# Replacing residues in a minibinder against a cupin domain

The target was a cupin type-2 domain-containing protein from Polynucleobacter. The site spanned β-strands rich in leucine and isoleucine, together with neighboring loops and a proline-rich tail.

Target sequence: MIIKSTPFSLALWVLYSSCSLAQAEPQSQEMINDTTPPGTVVKASEALLLHQTHPSGNDIVIMKTIRPSGTRTPIHQHPSSGSTCVISGEMTLYLEGAAPQRAPAGACYAMPAGKKMAGVNSGQQEAVMIDIFITPKGGELWTVVESQHQKLQNQLTPPMLPMLPIAPVPPSHQ

Starting minibinder, 73 residues: MTDRARMRIVKLREFTDPNGDEYLAFRLYIYDDDDDDSLYLFINLNGGAKLVDPDDDDDDDFFLFLLDLFFDR

Backbone model:
């Protein structure tokens, strides 16, 4: 009776316990006030109207933004305060610590620094607006905090619209 | 709260110049720790924007024209 000895190779289990569970999952970064803002995340059409340094050392940045119906920004924050003024259509701001703020054409809303927010076009037509930002010199205009949409963080400077001279003819010629 | 510039904007009006260009005018208030400042903001929706400091001589004629035409009436 021949019994073959088998070598007991102790399988050296280097148990790489990846304790990824220690990371806090920021579900709050996917939500504003415990809800996801309505609408499909789409990059709006943006054009830079002005980028100018204020004596404080911050920059003033003004953009024309055109947003399709039923779309929204990702959830984001601004480093300093800004405003959006709606020219046509409508926008609704979802803002951390506040109820949704609807702005029809002719209305503006504030975008406080450091608060999570999303701009939503809940209307039936394209929204046209002016976005006005104060930003630290050399800084980003916004930070996308919605993790699945962080690719929208890459901010190509939008094309500057041709500047028209703002030298109006006096109305007495009319 | 840390030292962050704040802003406030007030829509003044819409107007059309004699060449048919359409503009928006705002008053822009900027609050910094040591400075309060206010500017006029003029926007041509198809052409760009201009900030006007009422204390800057380079922009006085445009500013005075707008005040005379649209805000003193």
């Amino acid at each position: 009776m021949i019994i073959k000895s088998t070598p007991f190779s102790l399988a050296l289990w280097v148990l790489y316990s990846s304790c990824s569970l220690a990371q806090a999952e920021p579900q709050s970064q996917e939500m504003i006030n415990d809800t996801t803002p309505p609408g499909t995340v789409v990059k709006a059409s943006e054009a830079l109207l002005l980028h100018q340094t204020h004596p404080s050392g911050n920059d003033i940045v003004i953009m024309k933004t055109i947003r399709p119906s039923g779309t929204r920004t990702p959830i984001h924050q601004h480093p300093s305060s800004g405003s959006t003024c709606v020219i046509s259509g409508e926008m609704t701001l979802y803002l951390e610590g506040a109820a949704p703020q609807r702005a029809p054409a002719g209305a503006c809303y504030a975008m406080p620094a450091g608060k999570k927010m999303a701009g939503v076009n809940s209307g039936q037509q394209e929204a046209v607006m002016i976005d006005i930002f104060i930003t630290p010199k050399g800084g980003e205009l916004w930070t996308v905090v919605e993790s699945q949409h962080q690719k929208l963080q890459n901010q190509l400077t939008p094309p500057m619209l041709p500047m028209l001279p703002i030298a109006p003819v006096p109305p007495s010629h009319q | 709260m840390t030292d962050r510039a704040r802003m406030r904007i007030v829509k003044l009006r819409e107007f059309t110049d004699p060449n048919g260009d359409e503009y928006l005018a705002f008053r822009l208030y900027i609050y910094d720790d040591d400075d309060d400042d206010s500017l006029y903001l003029f926007i041509n929706l198809n052409g760009g924007a201009k900030l006007v400091d009422p204390d800057d001589d380079d922009d006085d004629d445009f500013f005075l024209f707008l005040l005379d035409l649209f805000f003193d009436r």

All structures and effects on binding were computed, not measured. Each round modified the parent, meaning the best design up to that point.

## Round 1: Y23M, F26V, N44V, G47F

This variant was dropped, as it was predicted to bind far worse. The binder adopted another pose, with F47 against target Q52, H54 and I60. Binder Y23 had rested on target I166 and F26 on target C85, and their smaller successors kept neither contact. Position 44 stayed out of the interface.

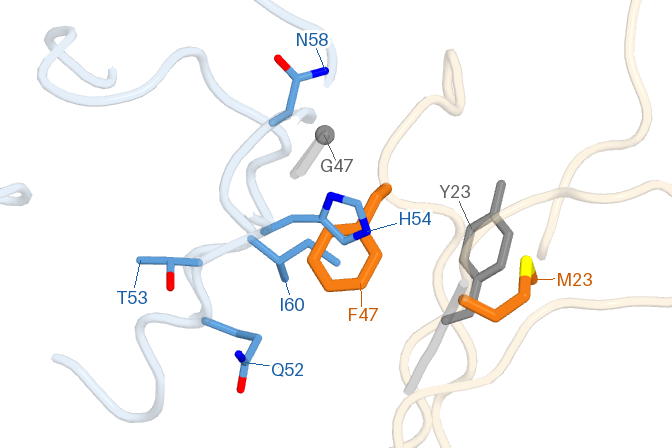
G47F and Y23M with target Q52, H54, N58 and I60, the old binder overlaid on the new pose; old side chains are gray, new ones orange and target residues blue. Throughout, dashed lines are the polar contacts of just the one model drawn; the discussion ignores those that don't recur across predictions.

## Round 2: R6D, M7L, V10T, E14P

The model suggested that these replacements enhanced recognition of the target, and the variant became the parent. Binder R6 had only grazed target S81, whereas D6 hydrogen-bonded to it, as suits a carboxylate beside a hydroxyl. L7 kept methionine's backbone bond to target S81 and its packing on I132 and I134. T10 and P14 made no lasting contact.

Nearby, binder I9 gained packing on target S83 and C108, and binder K11 bonded to the backbone of target G106. A better-seated first strand may explain the gain, though no single replacement can be credited.

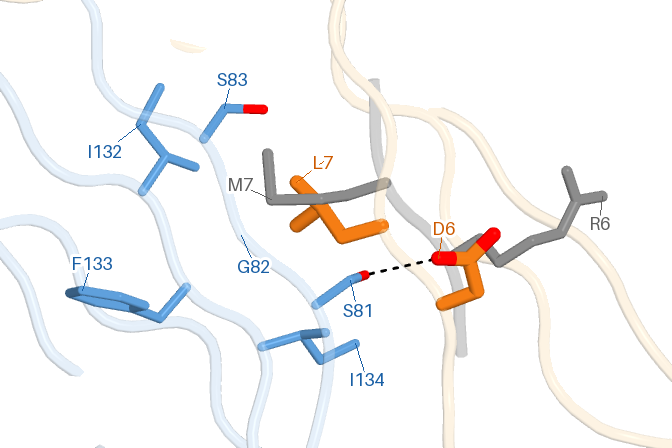
M7L and R6D with target S81, G82, I132 and I134.

## Round 3: I9A, D37E

Compared with the new parent, this pair was predicted to be a far weaker binder. No reliable pose emerged. Binder I9 had lain against target S83, C108 and I132, a span that alanine's methyl group could hardly cover. Binder D37, which had bonded to target H54, was lengthened at the same time, so the cause remained uncertain.

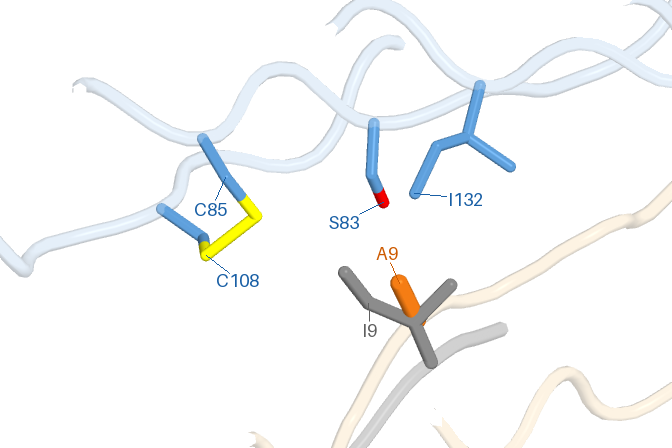
I9A overlaid on the parent's pose, with target S83, C85, C108 and I132.

## Round 4: L7M, Y23Q, N44R, L51A

Built from the same parent, this variant was much the weaker binder in the prediction. It could not be placed with confidence. Methionine had already fitted at position 7 in the starting design, and Y23 and N44 made little or no contact. That left L51A as the likeliest suspect, since it shortened a leucine lying on target L50, Q52 and I60.

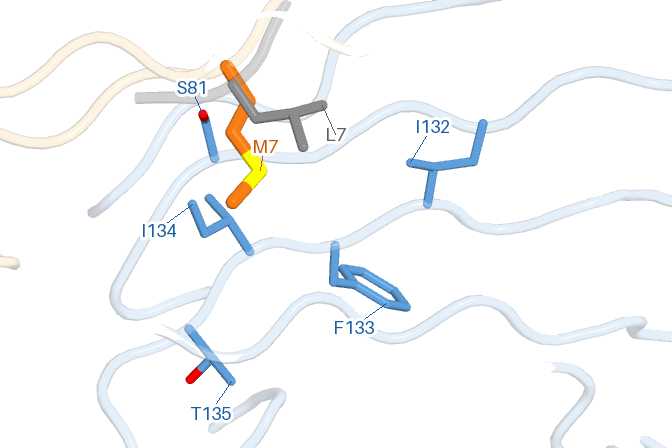
L7M overlaid on the parent's pose, with target S81, I132 and I134.

## Round 5: D6V, I30T, D60F, F63Q

This variant was discarded, with far worse predicted binding. Valine could not reproduce the side-chain bond from binder D6 to target S81, and in a different pose it lay by target K64, I87 and I130. Binder I30 had covered target H54, I60 and I134, while the smaller, more polar threonine held no contact. Q63 lost phenylalanine's packing on target P170, and position 60 remained uninvolved.

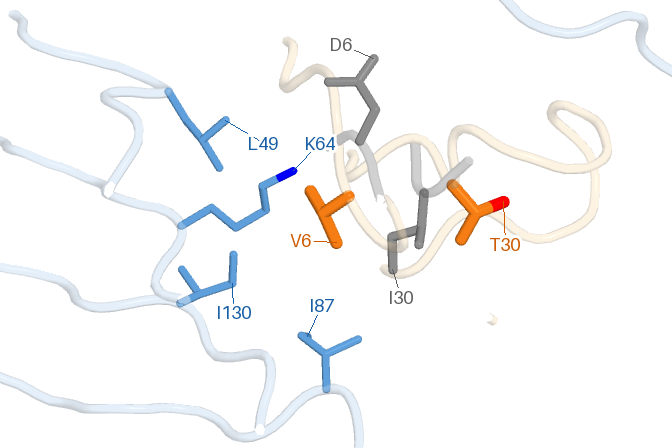
D6V and I30T with target L49, K64, I87 and I130, the old binder overlaid on the new pose.

## Round 6: I9A, D32I, N44D, A49V

The model indicated that these replacements severely hindered recognition. It found no dependable pose. Binder I9 was again cut back, while D32, beside target S56, and A49, against target L49 and L50, became bulkier. The recurrence of I9A was suggestive, but it had three companions.

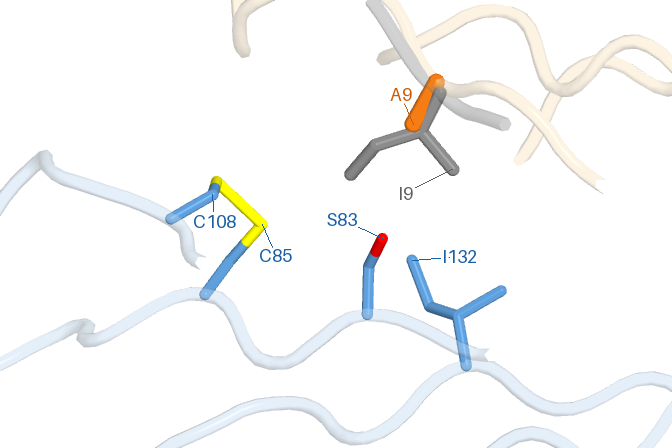
I9A overlaid on the parent's pose, with target S83, C85, C108 and I132.

## Round 7: D32T, I43V

As a variant of the parent, this pair was a stronger predicted binder, and it was carried forward. Both positions actually loosened their contacts. T32 only brushed target S56, where aspartate had packed, and V43 only brushed target I130, where isoleucine had packed. Elsewhere, binder D3 gained a backbone hydrogen bond to target N58. The binder may have settled more comfortably, but the local contacts did not explain the gain.

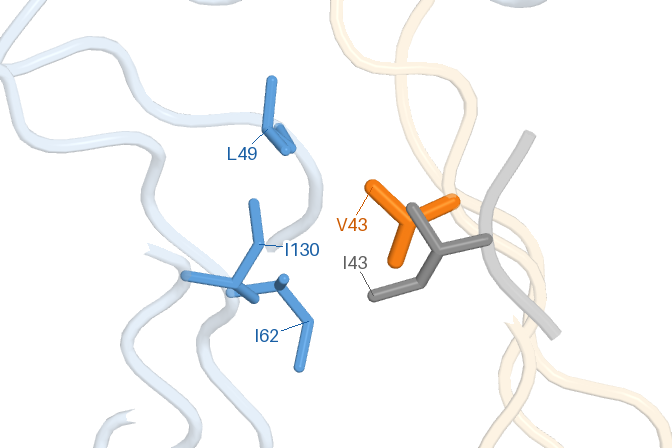
I43V with target L49, I62 and I130.

## Round 8: A5T, D37S

Made from the updated parent, this variant was predicted to be the weaker binder. T5 kept alanine's packing on target I134 and added a hydrogen bond to target N58, but binder D3 lost its own bond there. S37 still bonded to target H54 but no longer packed against it, and binder L45 lost contact with target I130. The new bond apparently did not repay these losses.

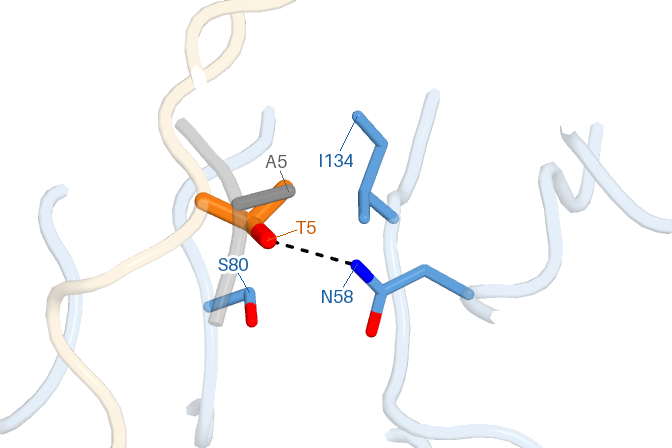
A5T with target N58, S80 and I134.

## Round 9: D3E, L41R

This pair was rejected, being predicted to bind far worse. No trustworthy pose remained. Binder D3 had reached target N58 through a backbone bond, which glutamate could in principle retain. L41 had sat on target I62 and I132, so the more plausible problem was placing charged arginine on hydrocarbon side chains that could not compensate it.

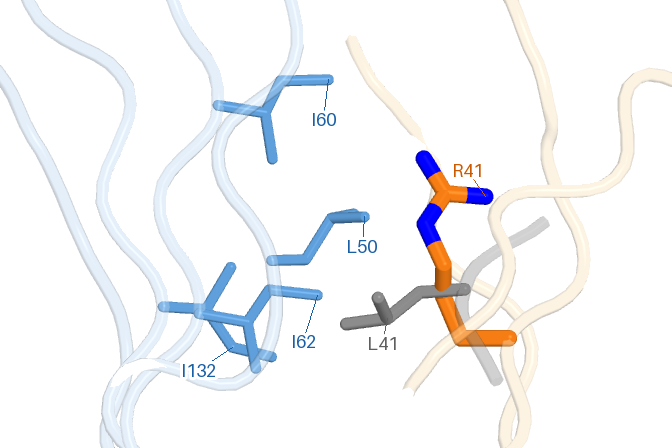
L41R with target L50, I60, I62 and I132.

## Round 10: A5T, D37E

According to the model, these replacements hindered recognition. E37 preserved both the bond and the packing with target H54, and T5 bonded to target N58 and S81. However, binder D3 lost its bond to target N58, D6 its bond to S81, and F26 its packing on I132. Threonine may have displaced existing interactions. The milder loss here also pointed toward I9A as the main problem in round 3, although the parents differed.

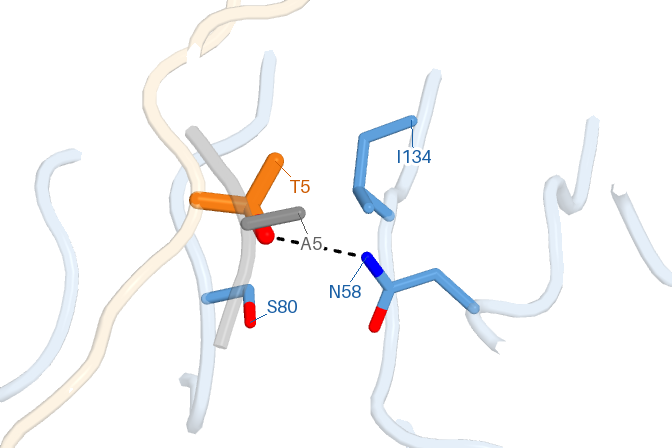
A5T with target N58, S80 and I134.

## Round 11: A5T, N44D

Relative to the parent, this variant was expected to be a far weaker binder. The pose shifted, and T5 once more bonded to target N58 while binder D3 let go. Binder N44 had only skimmed target L164, and aspartate made no lasting contact. The added charge may have mattered, but the contacts did not account for so large a drop.

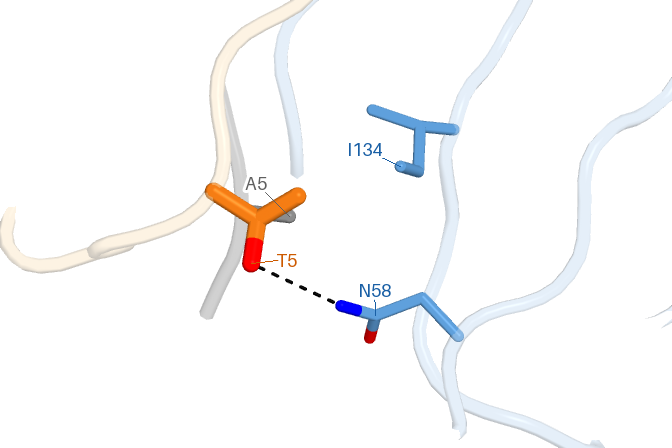
A5T with target N58 and I134.

## Round 12: I9A, A49V

This variant, also derived from the parent, was modelled as by far the weaker binder. V49 still packed on target L49 and L50. A9 made a backbone bond to target S83 but lost all of isoleucine's packing. The pose shifted, and binder K11 lost its bond to target G106. This again suggested that position 9 needed hydrophobic bulk, though V49 could have contributed.

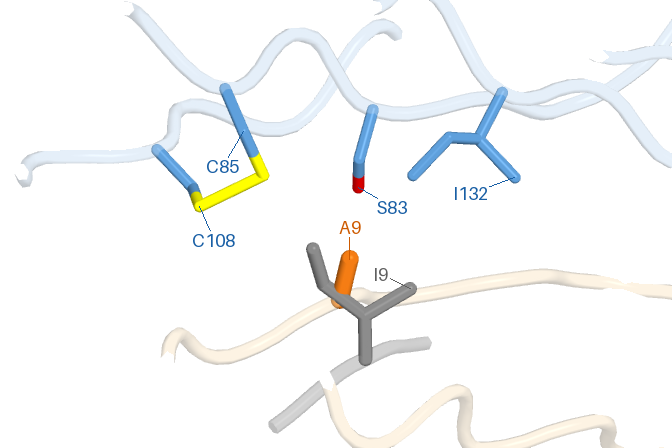
I9A with target S83, C85, C108 and I132.

## Round 13: D3K, D6N, I9N, L41V

This variant was set aside, with much poorer predicted binding. In a shifted pose, K3 and N6 lost the aspartates' bonds to target N58 and S81. Polar N9 held no contact, and the shorter V41 scarcely reached target I132. Polar and hydrophobic anchors had gone together, so their effects could not be separated.

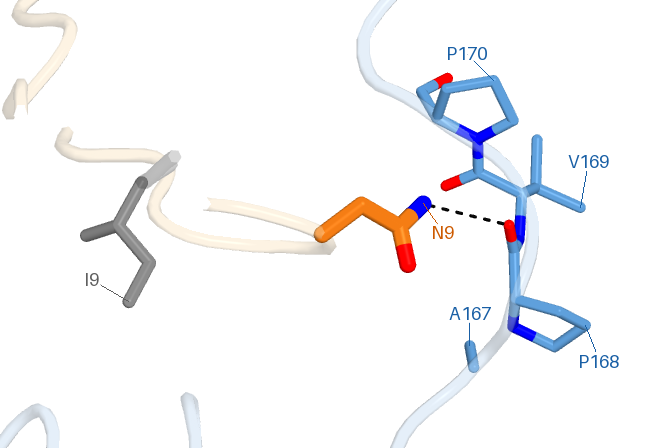
I9N with target A167, P168, V169 and P170, the old binder overlaid on the new pose.

## Round 14: A5S, F26V, N44D, D60L

The model suggested that this set greatly impaired recognition. It gave no credible pose. Binder A5 had packed on target I134 and F26 on target C85 and I132, while N44 and D60 were peripheral. Losing the aromatic ring was a plausible cause, as in round 1, but N44D had also accompanied large losses before.

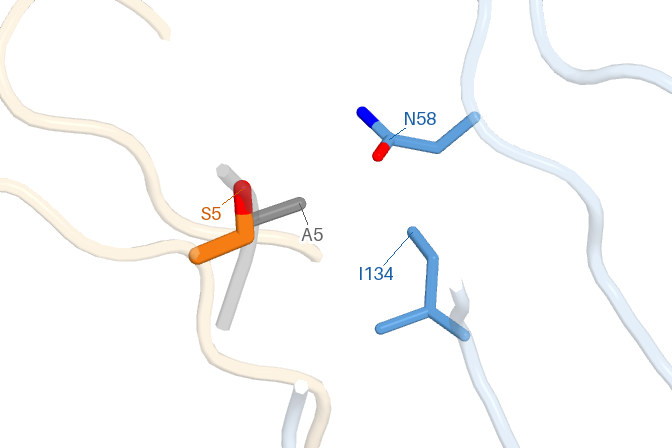
A5S overlaid on the parent's pose, with target N58 and I134.

## Round 15: L45F, L51Q

Against the parent, this pair was computed to be a far weaker binder. Its placement was unreliable. Binder L45 had fitted against target I87 and I130, where a rigid ring might have been too large. L51Q put a polar amide where leucine had covered target L50 and I60. Either could have disrupted the hydrophobic surface.

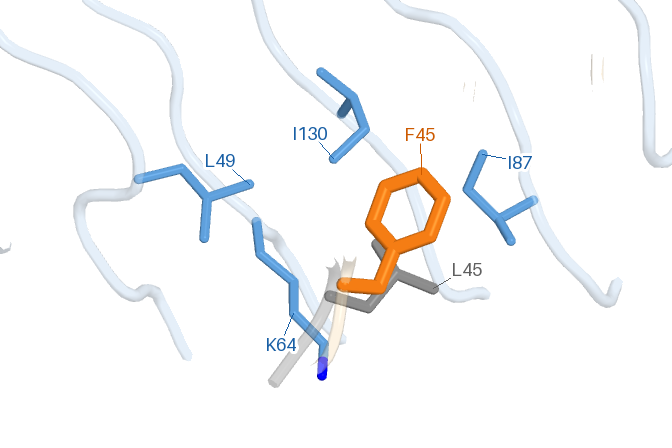
L45F with target L49, K64, I87 and I130.

## Round 16: D3N, K11E, L45I, G48A

Built on the parent, this variant was much the weaker predicted binder. N3 retained the backbone bond to target N58, and A48 packed on target L164. E11 lost lysine's bond to target G106, consistent with a carboxylate being unable to donate to a backbone carbonyl. I45 made a backbone bond to target K64 but gave up leucine's packing on I87 and I130. New contacts with the target's tail apparently did not compensate.

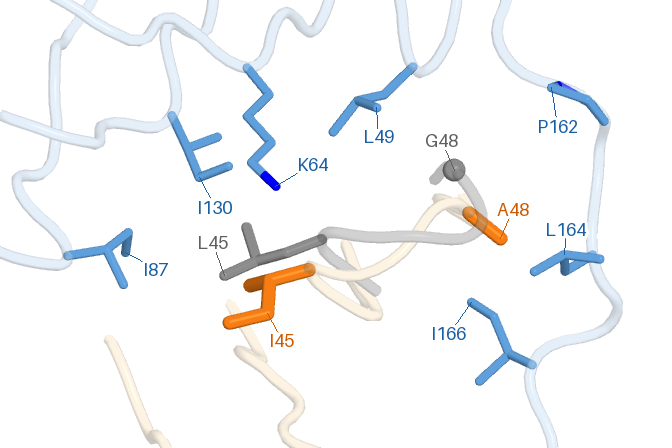
L45I and G48A with target K64, I87, I130 and L164.

## Round 17: L24A, D68G

This pair brought no clear gain or loss in predicted binding, and the parent stayed. A24 gave up leucine's packing on target I87, and position 68 touched the target in neither form. Binder K11 exchanged its bond to target G106 for packing. The L24 contact seemed dispensable, perhaps because binder L45 also covered target I87.

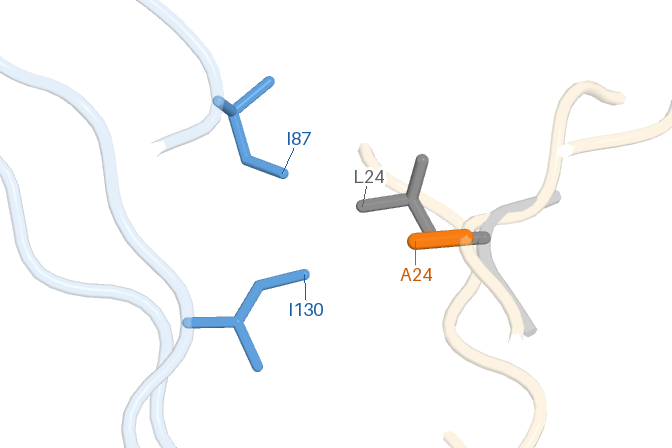
L24A with target I87 and I130.

## The final design and what this target wants

The best design came from round 7 and carried R6D, M7L, V10T, E14P, D32T and I43V. It was predicted to bind far better than the start, with a confidently modelled interface.

Final sequence: MTDRADLRITKLRPFTDPNGDEYLAFRLYIYTDDDDDSLYLFVNLNGGAKLVDPDDDDDDDFFLFLLDLFFDR

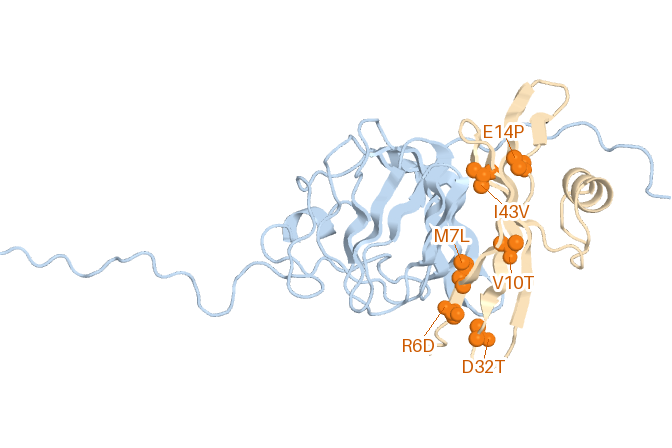
The final complex, with the target pale blue, the binder pale orange and side chains differing from the start as orange spheres.

The predictions favored continuous hydrophobic cover over the target's strands. Binder L7, I9, F26, L28 and L41 converged on target I132, while binder I30 and L51 covered target I60, and binder L45 covered target I87 and I130. These positions appeared to want sizeable nonpolar side chains, particularly isoleucine at 9, phenylalanine at 26 and leucine at 41, 45 and 51.

Around that core, the favored design paired binder D3 with target N58, D6 with S81, K11 with G106 and D37 with H54, and kept alanine at 5.

The predictions argued against shrinking the core residues or making them polar, and against threonine at 5 or aspartate at 44, whereas L24 could be trimmed. Because replacements always came in groups, these preferences remained inferences. Extra hydrogen bonds did not rescue variants that had lost established contacts.